Client: What chemical problem does this site on a DinB family protein from Paenibacillus pose for a minibinder?

The target sequence: MTPQVGIFYSMVEGNYNRLKSIVQDMQQSELDYKGPDHKYNSTSQLVRHLSYVDLKWVYRIKGEDIPEYLEEKYGPMVDKHNNIPQSRDISLKDLLADYNFVINLLESGTYLIIAGITKQNINQLRKWYSQQQ

The starting binder: GPREYLKLDVDSMSPEELYELVYDLGGFVQKMDPDVAAKHLRKIIKAVEKKDYKSLRKYIKEFIEAAVASQ

Backbone model:
């Protein structure tokens, strides 16, 4: 591993650890909680959305469409009502594994770019979580 | 915002500073046309992979200007 690749790996690992620190102690009911009137996005929805947003950027940068099997697993960006798709009863372990799969699709220079984009999306997740309190 | 980044002396930055700058610039893509952002990011990625720091500095400046234009 070159020093350049080591720096890029640190940035992605830091983002992953930041995501984990937000969610790591949540019970399933907290992950699936949509607020008092069910009008907010759950943490589960937002983590899946983060995974899809990163996946979409990987393929946009390549200039390619997302393969259908990945689109089915992670997508869509929004449902027919223009809302983040519903997500329920997916364990924290599986949510994080699915995110980790996407960040491991990254190679060299793509790693750096996606890490920068993801930083902002993880910060947005923290804000959305705070709004649901 | 991205206008603050127009003041940066990108030409004097070390490779590590350039990498940190690219990492920070990822925050501007959300307000840009995704296809425009992807074109700029692809050029930046290639320069990073080739360790072509002269081109990297140029493409970073172009990206900052595109981000400003997208406000």
């Amino acid at each position: 591993m070159t020093p350049q690749v080591g720096i890029f790996y640190s940035m992605v690992e830091g983002n992953y650890n930041r995501l984990k620190s937000i969610v790591q102690d949540m019970q399933q009911s907290e992950l699936d909680y949509k607020g008092p009137d069910h009008k907010y996005n759950s943490t589960s929805q937002l983590v899946r959305h983060l995974s899809y947003v990163d996946l979409k950027w990987v393929y946009r940068i390549k200039g390619e469409d997302i393969p259908e099997y990945l689109e089915e697993k992670y997508g869509p960006m929004v449902d027919k009502h223009n809302n983040i798709p519903q997500s329920r009863d997916i364990s924290l372990k599986d949510l994080l594994a699915d995110y980790n799969f996407v960040i491991n699709l990254l190679e060299s220079g793509t790693y750096l770019i996606i890490a920068g984009i993801t930083k902002q999306n993880i910060n947005q997740l923290r804000k959305w979580y705070s709004q649901q309190q | 915002g991205p206008r603050e980044y127009l003041k940066l002396d990108v030409d004097s930055m070390s490779p590590e500073e350039l990498y940190e700058l690219v990492y920070d610039l990822g925050g501007f893509v959300q307000k840009m046309d995704p296809d425009v952002a992807a074109k700029h990011l692809r050029k930046i990625i290639k320069a990073v992979e080739k360790k072509d720091y002269k081109s990297l500095r140029k493409y970073i400046k172009e990206f900052i200007e595109a981000a400003v234009a997208s406000q």

Consultant: The binder has to cover a largely hydrophobic, helical surface while satisfying the polar groups around it. The target exposes Phe8, Met11, Trp57, Ile61, Leu112, Ile113 and Ile117, alongside Gln4, Asn15, Arg60 and Lys119, and the binder meets them mainly with its second and third helices. Every structure and binding effect we discuss is computed, with nothing measured.

Client: The first candidate carries Glu49→Asp, in the binder's third helix. How does it fare?

Consultant: Predicted affinity is far higher, so it becomes the incumbent, the design that further mutations build on. Glu49 hydrogen-bonds to the target's Ser108 and the backbone of Gly109, where a loop leads into a helix. Aspartate keeps only the backbone bond. Elsewhere, binder Arg42 gains packing against target Ile61, while binder Val22 leaves target Ile113. The shorter side chain may hold its charge near that backbone with less flexibility to lose.

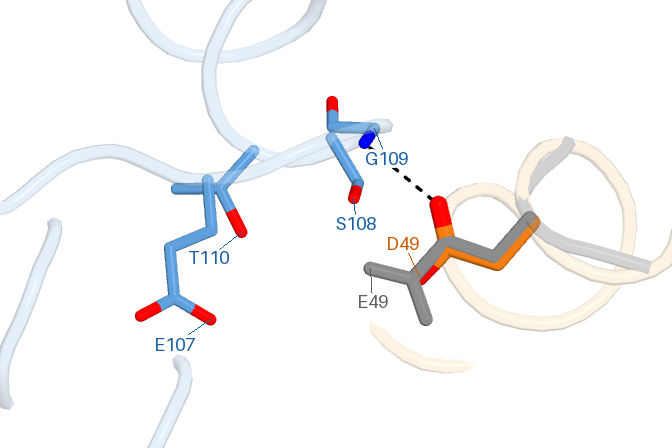
Glu49→Asp, with the old side chain in gray, the new one in orange, and target Glu107, Ser108, Gly109 and Thr110 in blue. Throughout, dashed lines are the polar contacts of just the one model drawn; the text follows the consensus of the predictions, so the two can differ.

Client: What about Gly27→Pro, in the second helix?

Consultant: It underperforms badly in silico, and the incumbent stands. Glycine only grazes the target's Gly116 and Gln120, whereas proline rests against Gln120. But proline lacks the amide hydrogen that a helix uses for its own bonding, and the likely distortion could outweigh that contact.

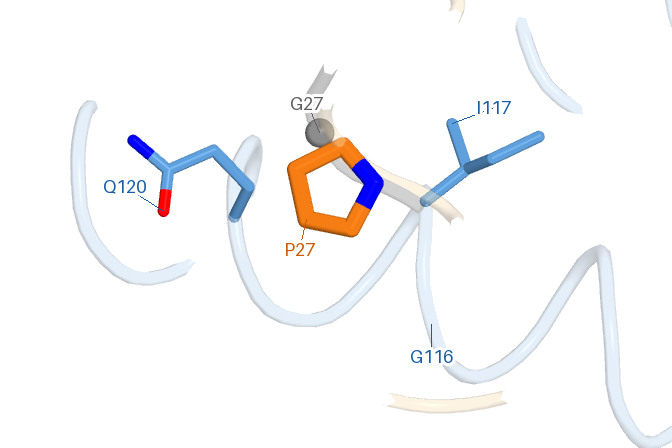
Gly27→Pro beside target Gly116, Ile117 and Gln120.

Client: And Glu16→Trp, earlier in that helix?

Consultant: This mutation is predicted to be harmful and is dropped. In the incumbent, Glu16 has no consistent partner, while tryptophan reaches the target's Ile7. A new hydrophobic contact would ordinarily seem useful, so the contacts leave this loss unexplained.

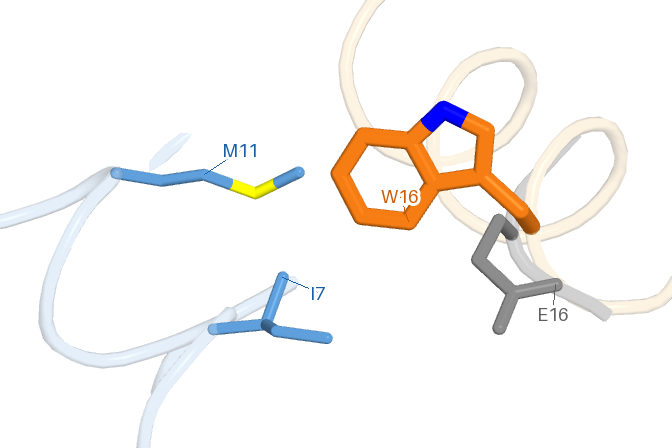
Glu16→Trp near target Ile7 and Met11.

Client: How does Tyr23→Leu/Leu41→Glu compare, with one mutation in each interface helix?

Consultant: It is expected to be a much weaker binder. In the incumbent, Tyr23 lies across the target's Met11, Ala115, Gly116 and Lys119 and hydrogen-bonds to its Asn15, while Leu41 nestles against target Trp57, Ile61 and Ile113. The candidate cannot be placed reliably on the target. Losing the tyrosine and burying a charge are both plausible costs, but they cannot be separated here.

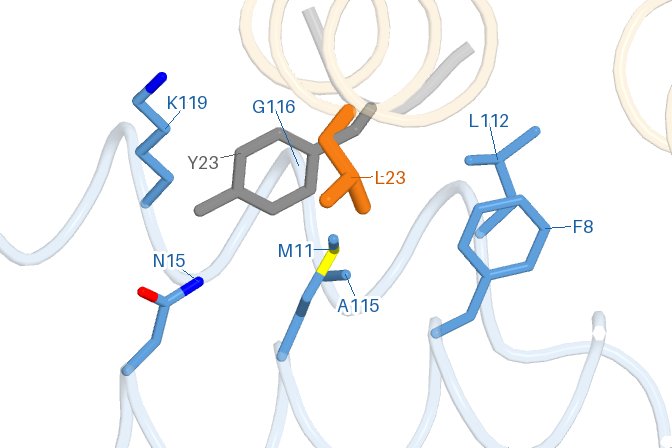
Tyr23→Leu among target residues including Met11, Asn15, Ala115 and Lys119.

Client: What does Asp49→Asn do?

Consultant: It is predicted to diminish binding sharply, so aspartate stays. Both side chains hydrogen-bond to the backbone of target Gly109, and they are nearly the same size. That points to the negative charge, which generally suits the exposed amides at the start of a helix. Given the glutamate result, length and charge both seem to matter.

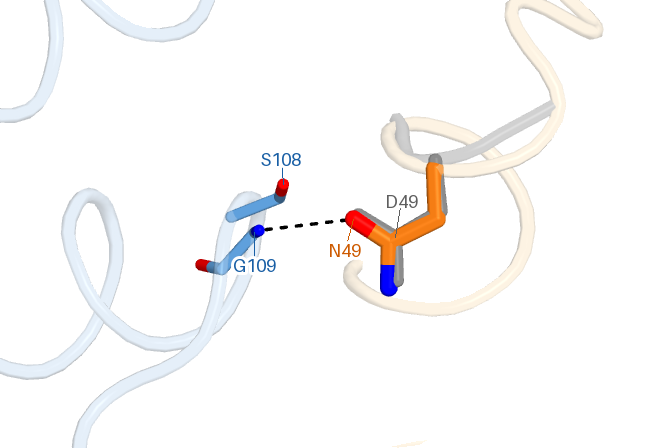
Asp49→Asn next to target Ser108 and Gly109.

Client: Suppose the candidate is Gln30→Leu/Leu41→Gln.

Consultant: Predicted affinity is far lower, and neither mutation is kept. In the second helix, Gln30 gives up a hydrogen bond to target Asn121, with leucine leaning on target Gln120 instead. Gln41 still touches the target's Trp57, Ile61 and Ile113, but puts a polar amide among nonpolar groups. The lost bond, the cost of stripping water from that amide, or both could be responsible.

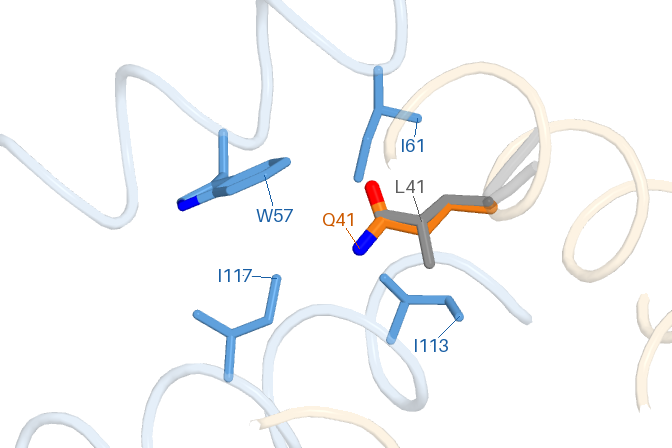
Leu41→Gln facing target Trp57, Ile61, Ile113 and Ile117.

Client: What happens with Glu20→Asp/Val29→Ala, both in the second helix?

Consultant: This pair outperforms the incumbent in silico, and both mutations carry forward. Either acid at position 20 merely brushes target Met11. Val29 contacts the target's Trp57 and Ile117; alanine keeps Trp57, and binder Gln30 now settles against Ile117. A smaller residue may let its neighbor fit better, though neither mutation is seen alone and neither can take the credit.

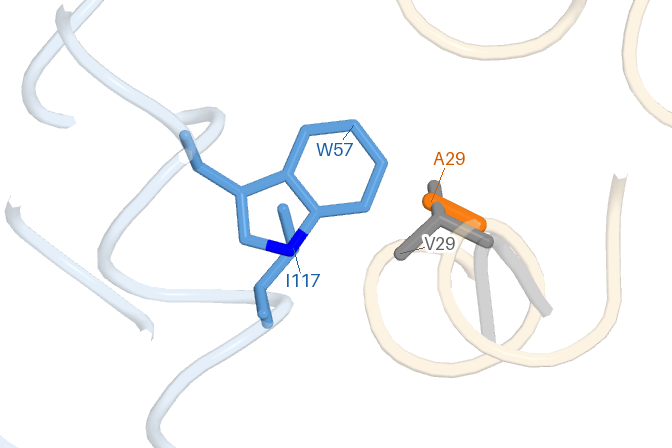
Val29→Ala with target Trp57 and Ile117.

Client: And Asp49→Gly/Lys51→Ile?

Consultant: The combination is predicted to be very harmful and is set aside. In the incumbent, Asp49 bonds to the backbone of target Gly109, and Lys51, in the loop after the third helix, hardly reaches target Gln4. No dependable bound arrangement emerges for the candidate. The asparagine result makes the missing carboxylate a reasonable suspect, without clearing the loop mutation.

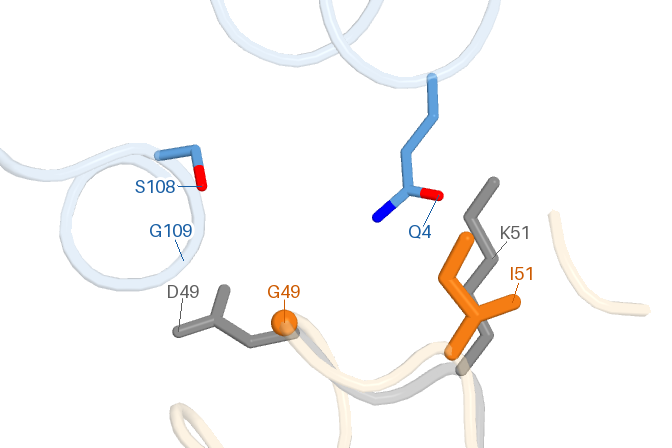
Asp49→Gly/Lys51→Ile with target Gln4, Ser108 and Gly109.

Client: How about Gly26→Ala, in the second helix?

Consultant: It is predicted to boost binding, making this candidate the incumbent. Glycine makes only glancing contact with the target's Gly116 and Ile117. Alanine packs against target Ile113 and Gly116, and binder Gln30 gains a hydrogen bond to target Gln120. The methyl group probably fills a small gap over the target's glycine, and alanine's preference for helices may also help.

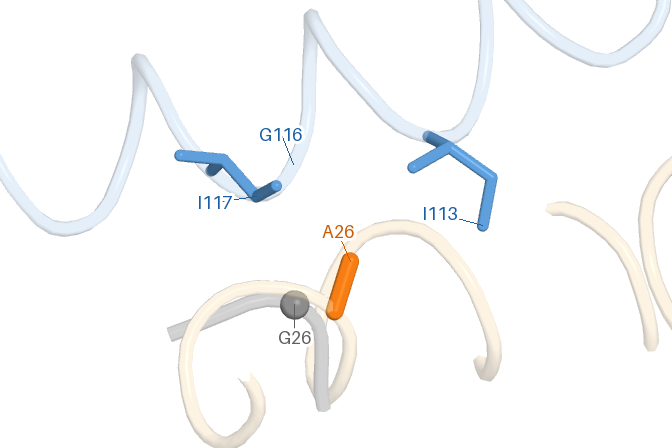
Gly26→Ala opposite target Ile113, Gly116 and Ile117.

Client: Where does Asp24→Asn/Leu41→Tyr land?

Consultant: It underperforms by a wide margin in silico, so the incumbent holds. Asp24, in the second helix, only skims target Lys119, whereas Leu41 sits against the target's Trp57, Ile61 and Ile113. The candidate's placement is too uncertain to describe new contacts. Tyrosine may be too bulky for that patch, although the lost charge could contribute.

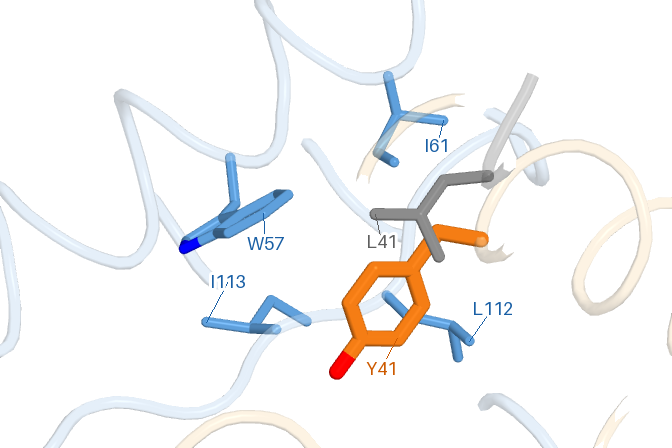
Leu41→Tyr with target Trp57, Ile61, Leu112 and Ile113.

Client: What is the prediction for Tyr23→Ile/Ile45→Thr?

Consultant: A weaker binder is expected, and the pair is not adopted. Ile23 retains the target's Met11, Ala115 and Gly116 and adds Leu112, but loses Lys119 and the hydrogen bond to Asn15. In the third helix, Ile45 spans target Ile61, Gly109, Thr110 and Ile113, while threonine reaches only Gly109 and Ile113. Both positions give something up, so either could account for the decline.

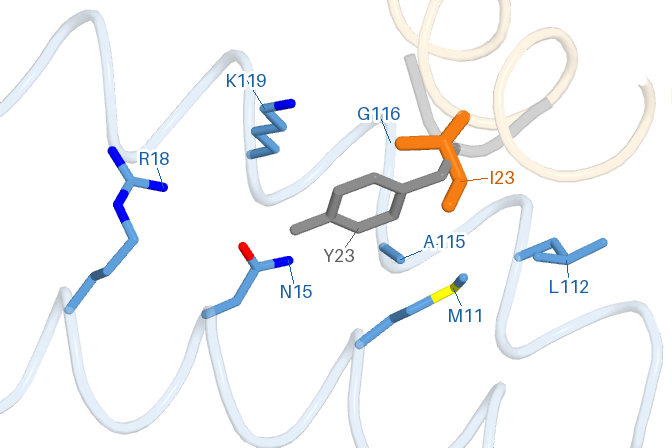
Tyr23→Ile amid target residues including Met11, Asn15, Leu112 and Lys119.

Client: And Leu41→Ile/Val48→Ile, both in the third helix?

Consultant: Predicted affinity is lower, so leucine and valine remain. Ile41 meets the same target residues as leucine: Trp57, Ile61 and Ile113. Ile48 keeps target Phe8, leaves Gly109 and forms a backbone hydrogen bond to target Gln4. The contacts show no obvious defect; altered branching at 41 or added bulk at 48 might simply fit less well.

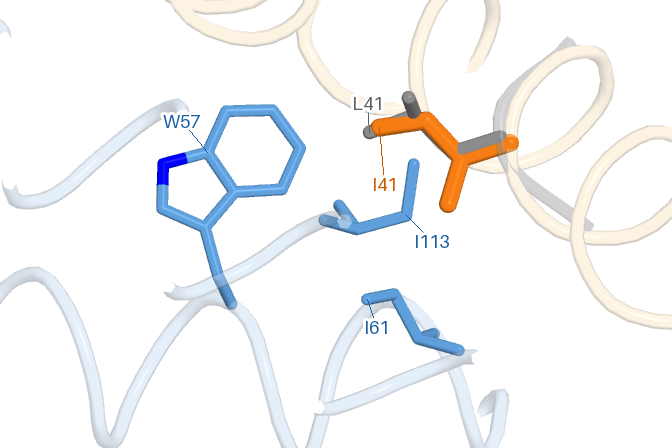
Leu41→Ile beside target Trp57, Ile61 and Ile113.

Client: What comes of Ile45→Val/Asp49→Ala?

Consultant: Together they are predicted to diminish binding greatly, and both are discarded. Valine keeps the target's Ile61 and Gly109 but no longer reaches Thr110 or Ile113. Alanine cannot make aspartate's hydrogen bond to target Gly109 and scarcely meets Ser108. Binder Asp24 gains a salt bridge to target Lys119, apparently too little to offset thinner packing and the missing carboxylate.

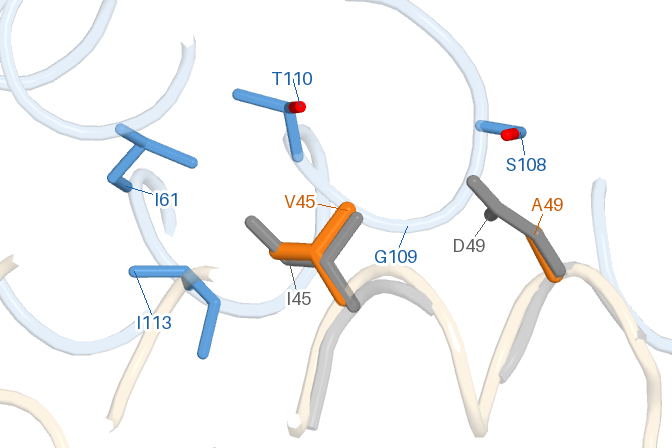
Ile45→Val/Asp49→Ala with target Ile61, Ser108, Gly109, Thr110 and Ile113.

Client: How does Ala29→Phe/Ile45→Thr do?

Consultant: This candidate is expected to be a far weaker binder than the incumbent. Phenylalanine adds target Ile117 to alanine's contact with Trp57, while Thr45 retains only target Gly109. Binder Gln30 loses its packing on Trp57 and Ile117, and binder Tyr23 its bond to target Asn15. The ring may be crowding out its neighbor, but threonine's share of the loss is unknown.

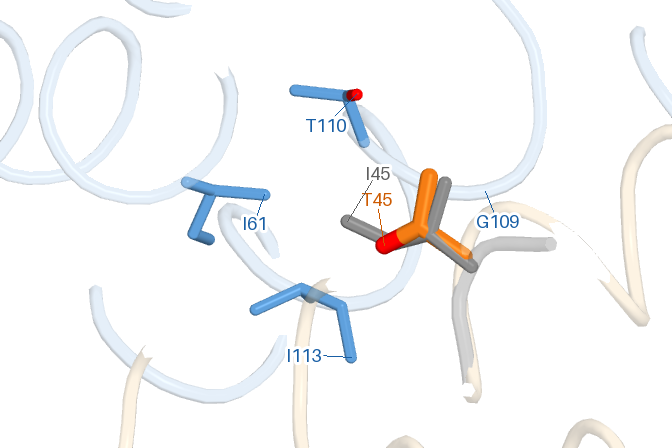
Ile45→Thr near target Ile61, Gly109, Thr110 and Ile113.

Client: And the pairing Gly27→Ile/Ala29→Phe?

Consultant: It is predicted to be strongly harmful, and the small residues stay. Ile27 presses on target Gln120, which glycine only grazes, and Phe29 exchanges target Trp57 for Ile113 and Ile117. Meanwhile binder Ala26 loses Ile113, and binder Gln30 loses its hydrogen bond to Gln120. Bulk from either mutation may prop this stretch of helix away from the target.

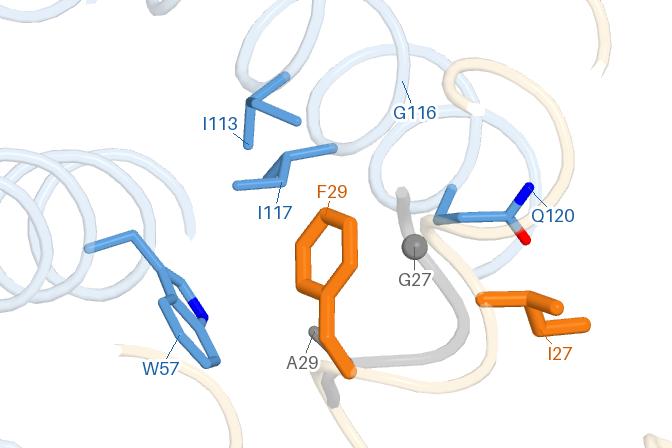
Gly27→Ile/Ala29→Phe with target Trp57, Ile113, Gly116, Ile117 and Gln120.

Client: What about Ile45→Tyr by itself?

Consultant: It underperforms in silico and is not retained. Tyrosine preserves contact with the target's Ile61, Gly109 and Thr110 but misses Ile113. The long, flat ring probably fits this surface less well than a compact aliphatic side chain.

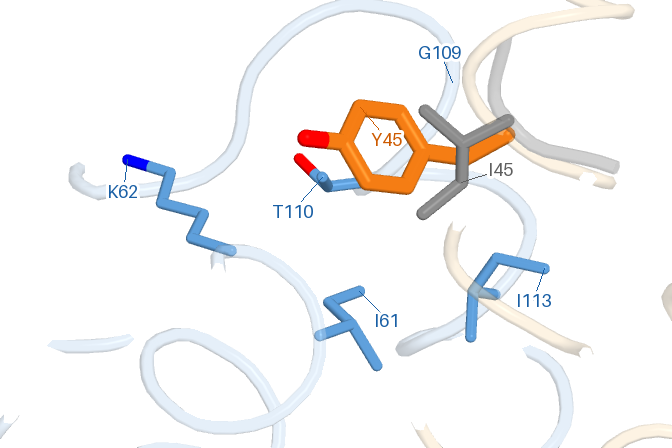
Ile45→Tyr with target Ile61, Lys62, Gly109, Thr110 and Ile113.

Client: And Ile45→Leu?

Consultant: That mutation is predicted to be harmless, about level with the incumbent, which keeps its place. Leucine holds the target's Gly109 and Ile113 while releasing Ile61 and Thr110. Binder Ala26 also loses target Ile113, and binder Val48 loses target Gly109. Matching isoleucine's size and nonpolar character seems to count for more than reproducing every contact.

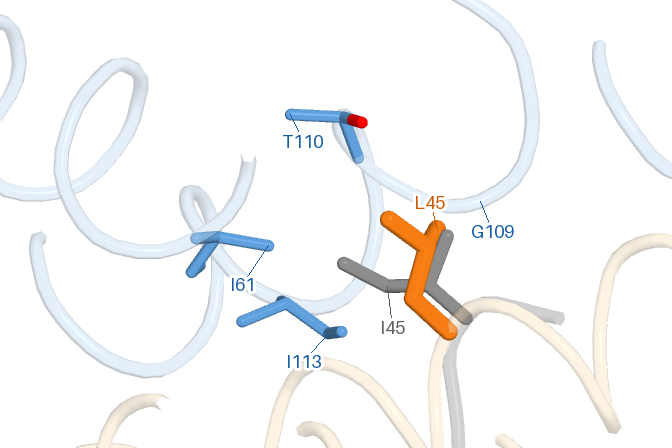
Ile45→Leu alongside target Ile61, Gly109, Thr110 and Ile113.

Client: What is the effect of Asp24→Pro?

Consultant: Predicted affinity is much lower, leaving the incumbent unchanged. Aspartate has only marginal contact with target Lys119, and proline has no lasting contact at all. So small a difference hardly explains the drop; more likely proline disturbs the second helix right beside the binder's Tyr23.

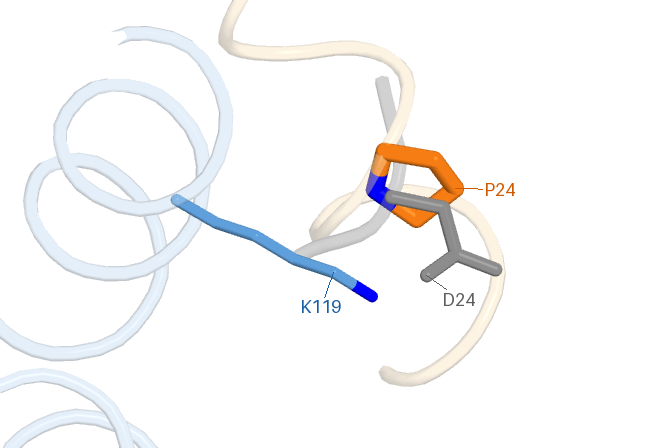
Asp24→Pro near target Lys119.

Client: Which design is best overall?

Consultant: The one carrying Glu20→Asp/Gly26→Ala/Val29→Ala/Glu49→Asp. It is expected to be a far stronger binder than the start, and its interface is predicted with confidence.

Its sequence: GPREYLKLDVDSMSPEELYDLVYDLAGFAQKMDPDVAAKHLRKIIKAVDKKDYKSLRKYIKEFIEAAVASQ

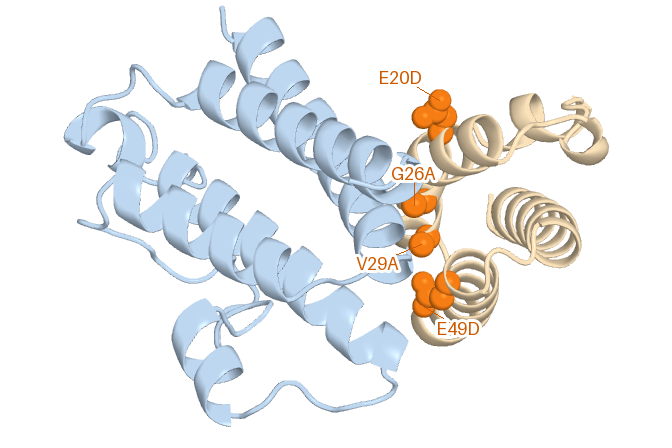
The whole final complex, with the target in pale blue, the binder in pale orange and the side chains that differ from the start as orange spheres.

Client: So what does this target want from a binder?

Consultant: The predictions favor an aliphatic center on the binder's third helix: leucine at 41 against target Trp57, Ile61 and Ile113, isoleucine or leucine at 45, and valine at 48 beside target Phe8. At 49 they favor a short, negatively charged side chain bonded to the backbone of target Gly109, with aspartate well ahead of glutamate and asparagine.

On the second helix, they favor alanine at 26 and, less certainly, at 29. The best design also keeps Tyr23 and Gln30, which combine packing with hydrogen bonds, the former to target Asn15 and the latter to target Gln120 and Asn121. Support for positions 23, 29, 30, 41 and 48 comes only from paired mutations. Binder Tyr19 covers the target's Gln4, Ile7, Phe8 and Leu112, but is never varied.

The predictions argue against proline at 24 or 27, tryptophan at 16 and tyrosine at 45, and more tentatively against polar or aromatic residues at 41 and bulk at 27 or 29. They favor side chains that fit the available space and preserve the helix, even over ones that touch more of the target.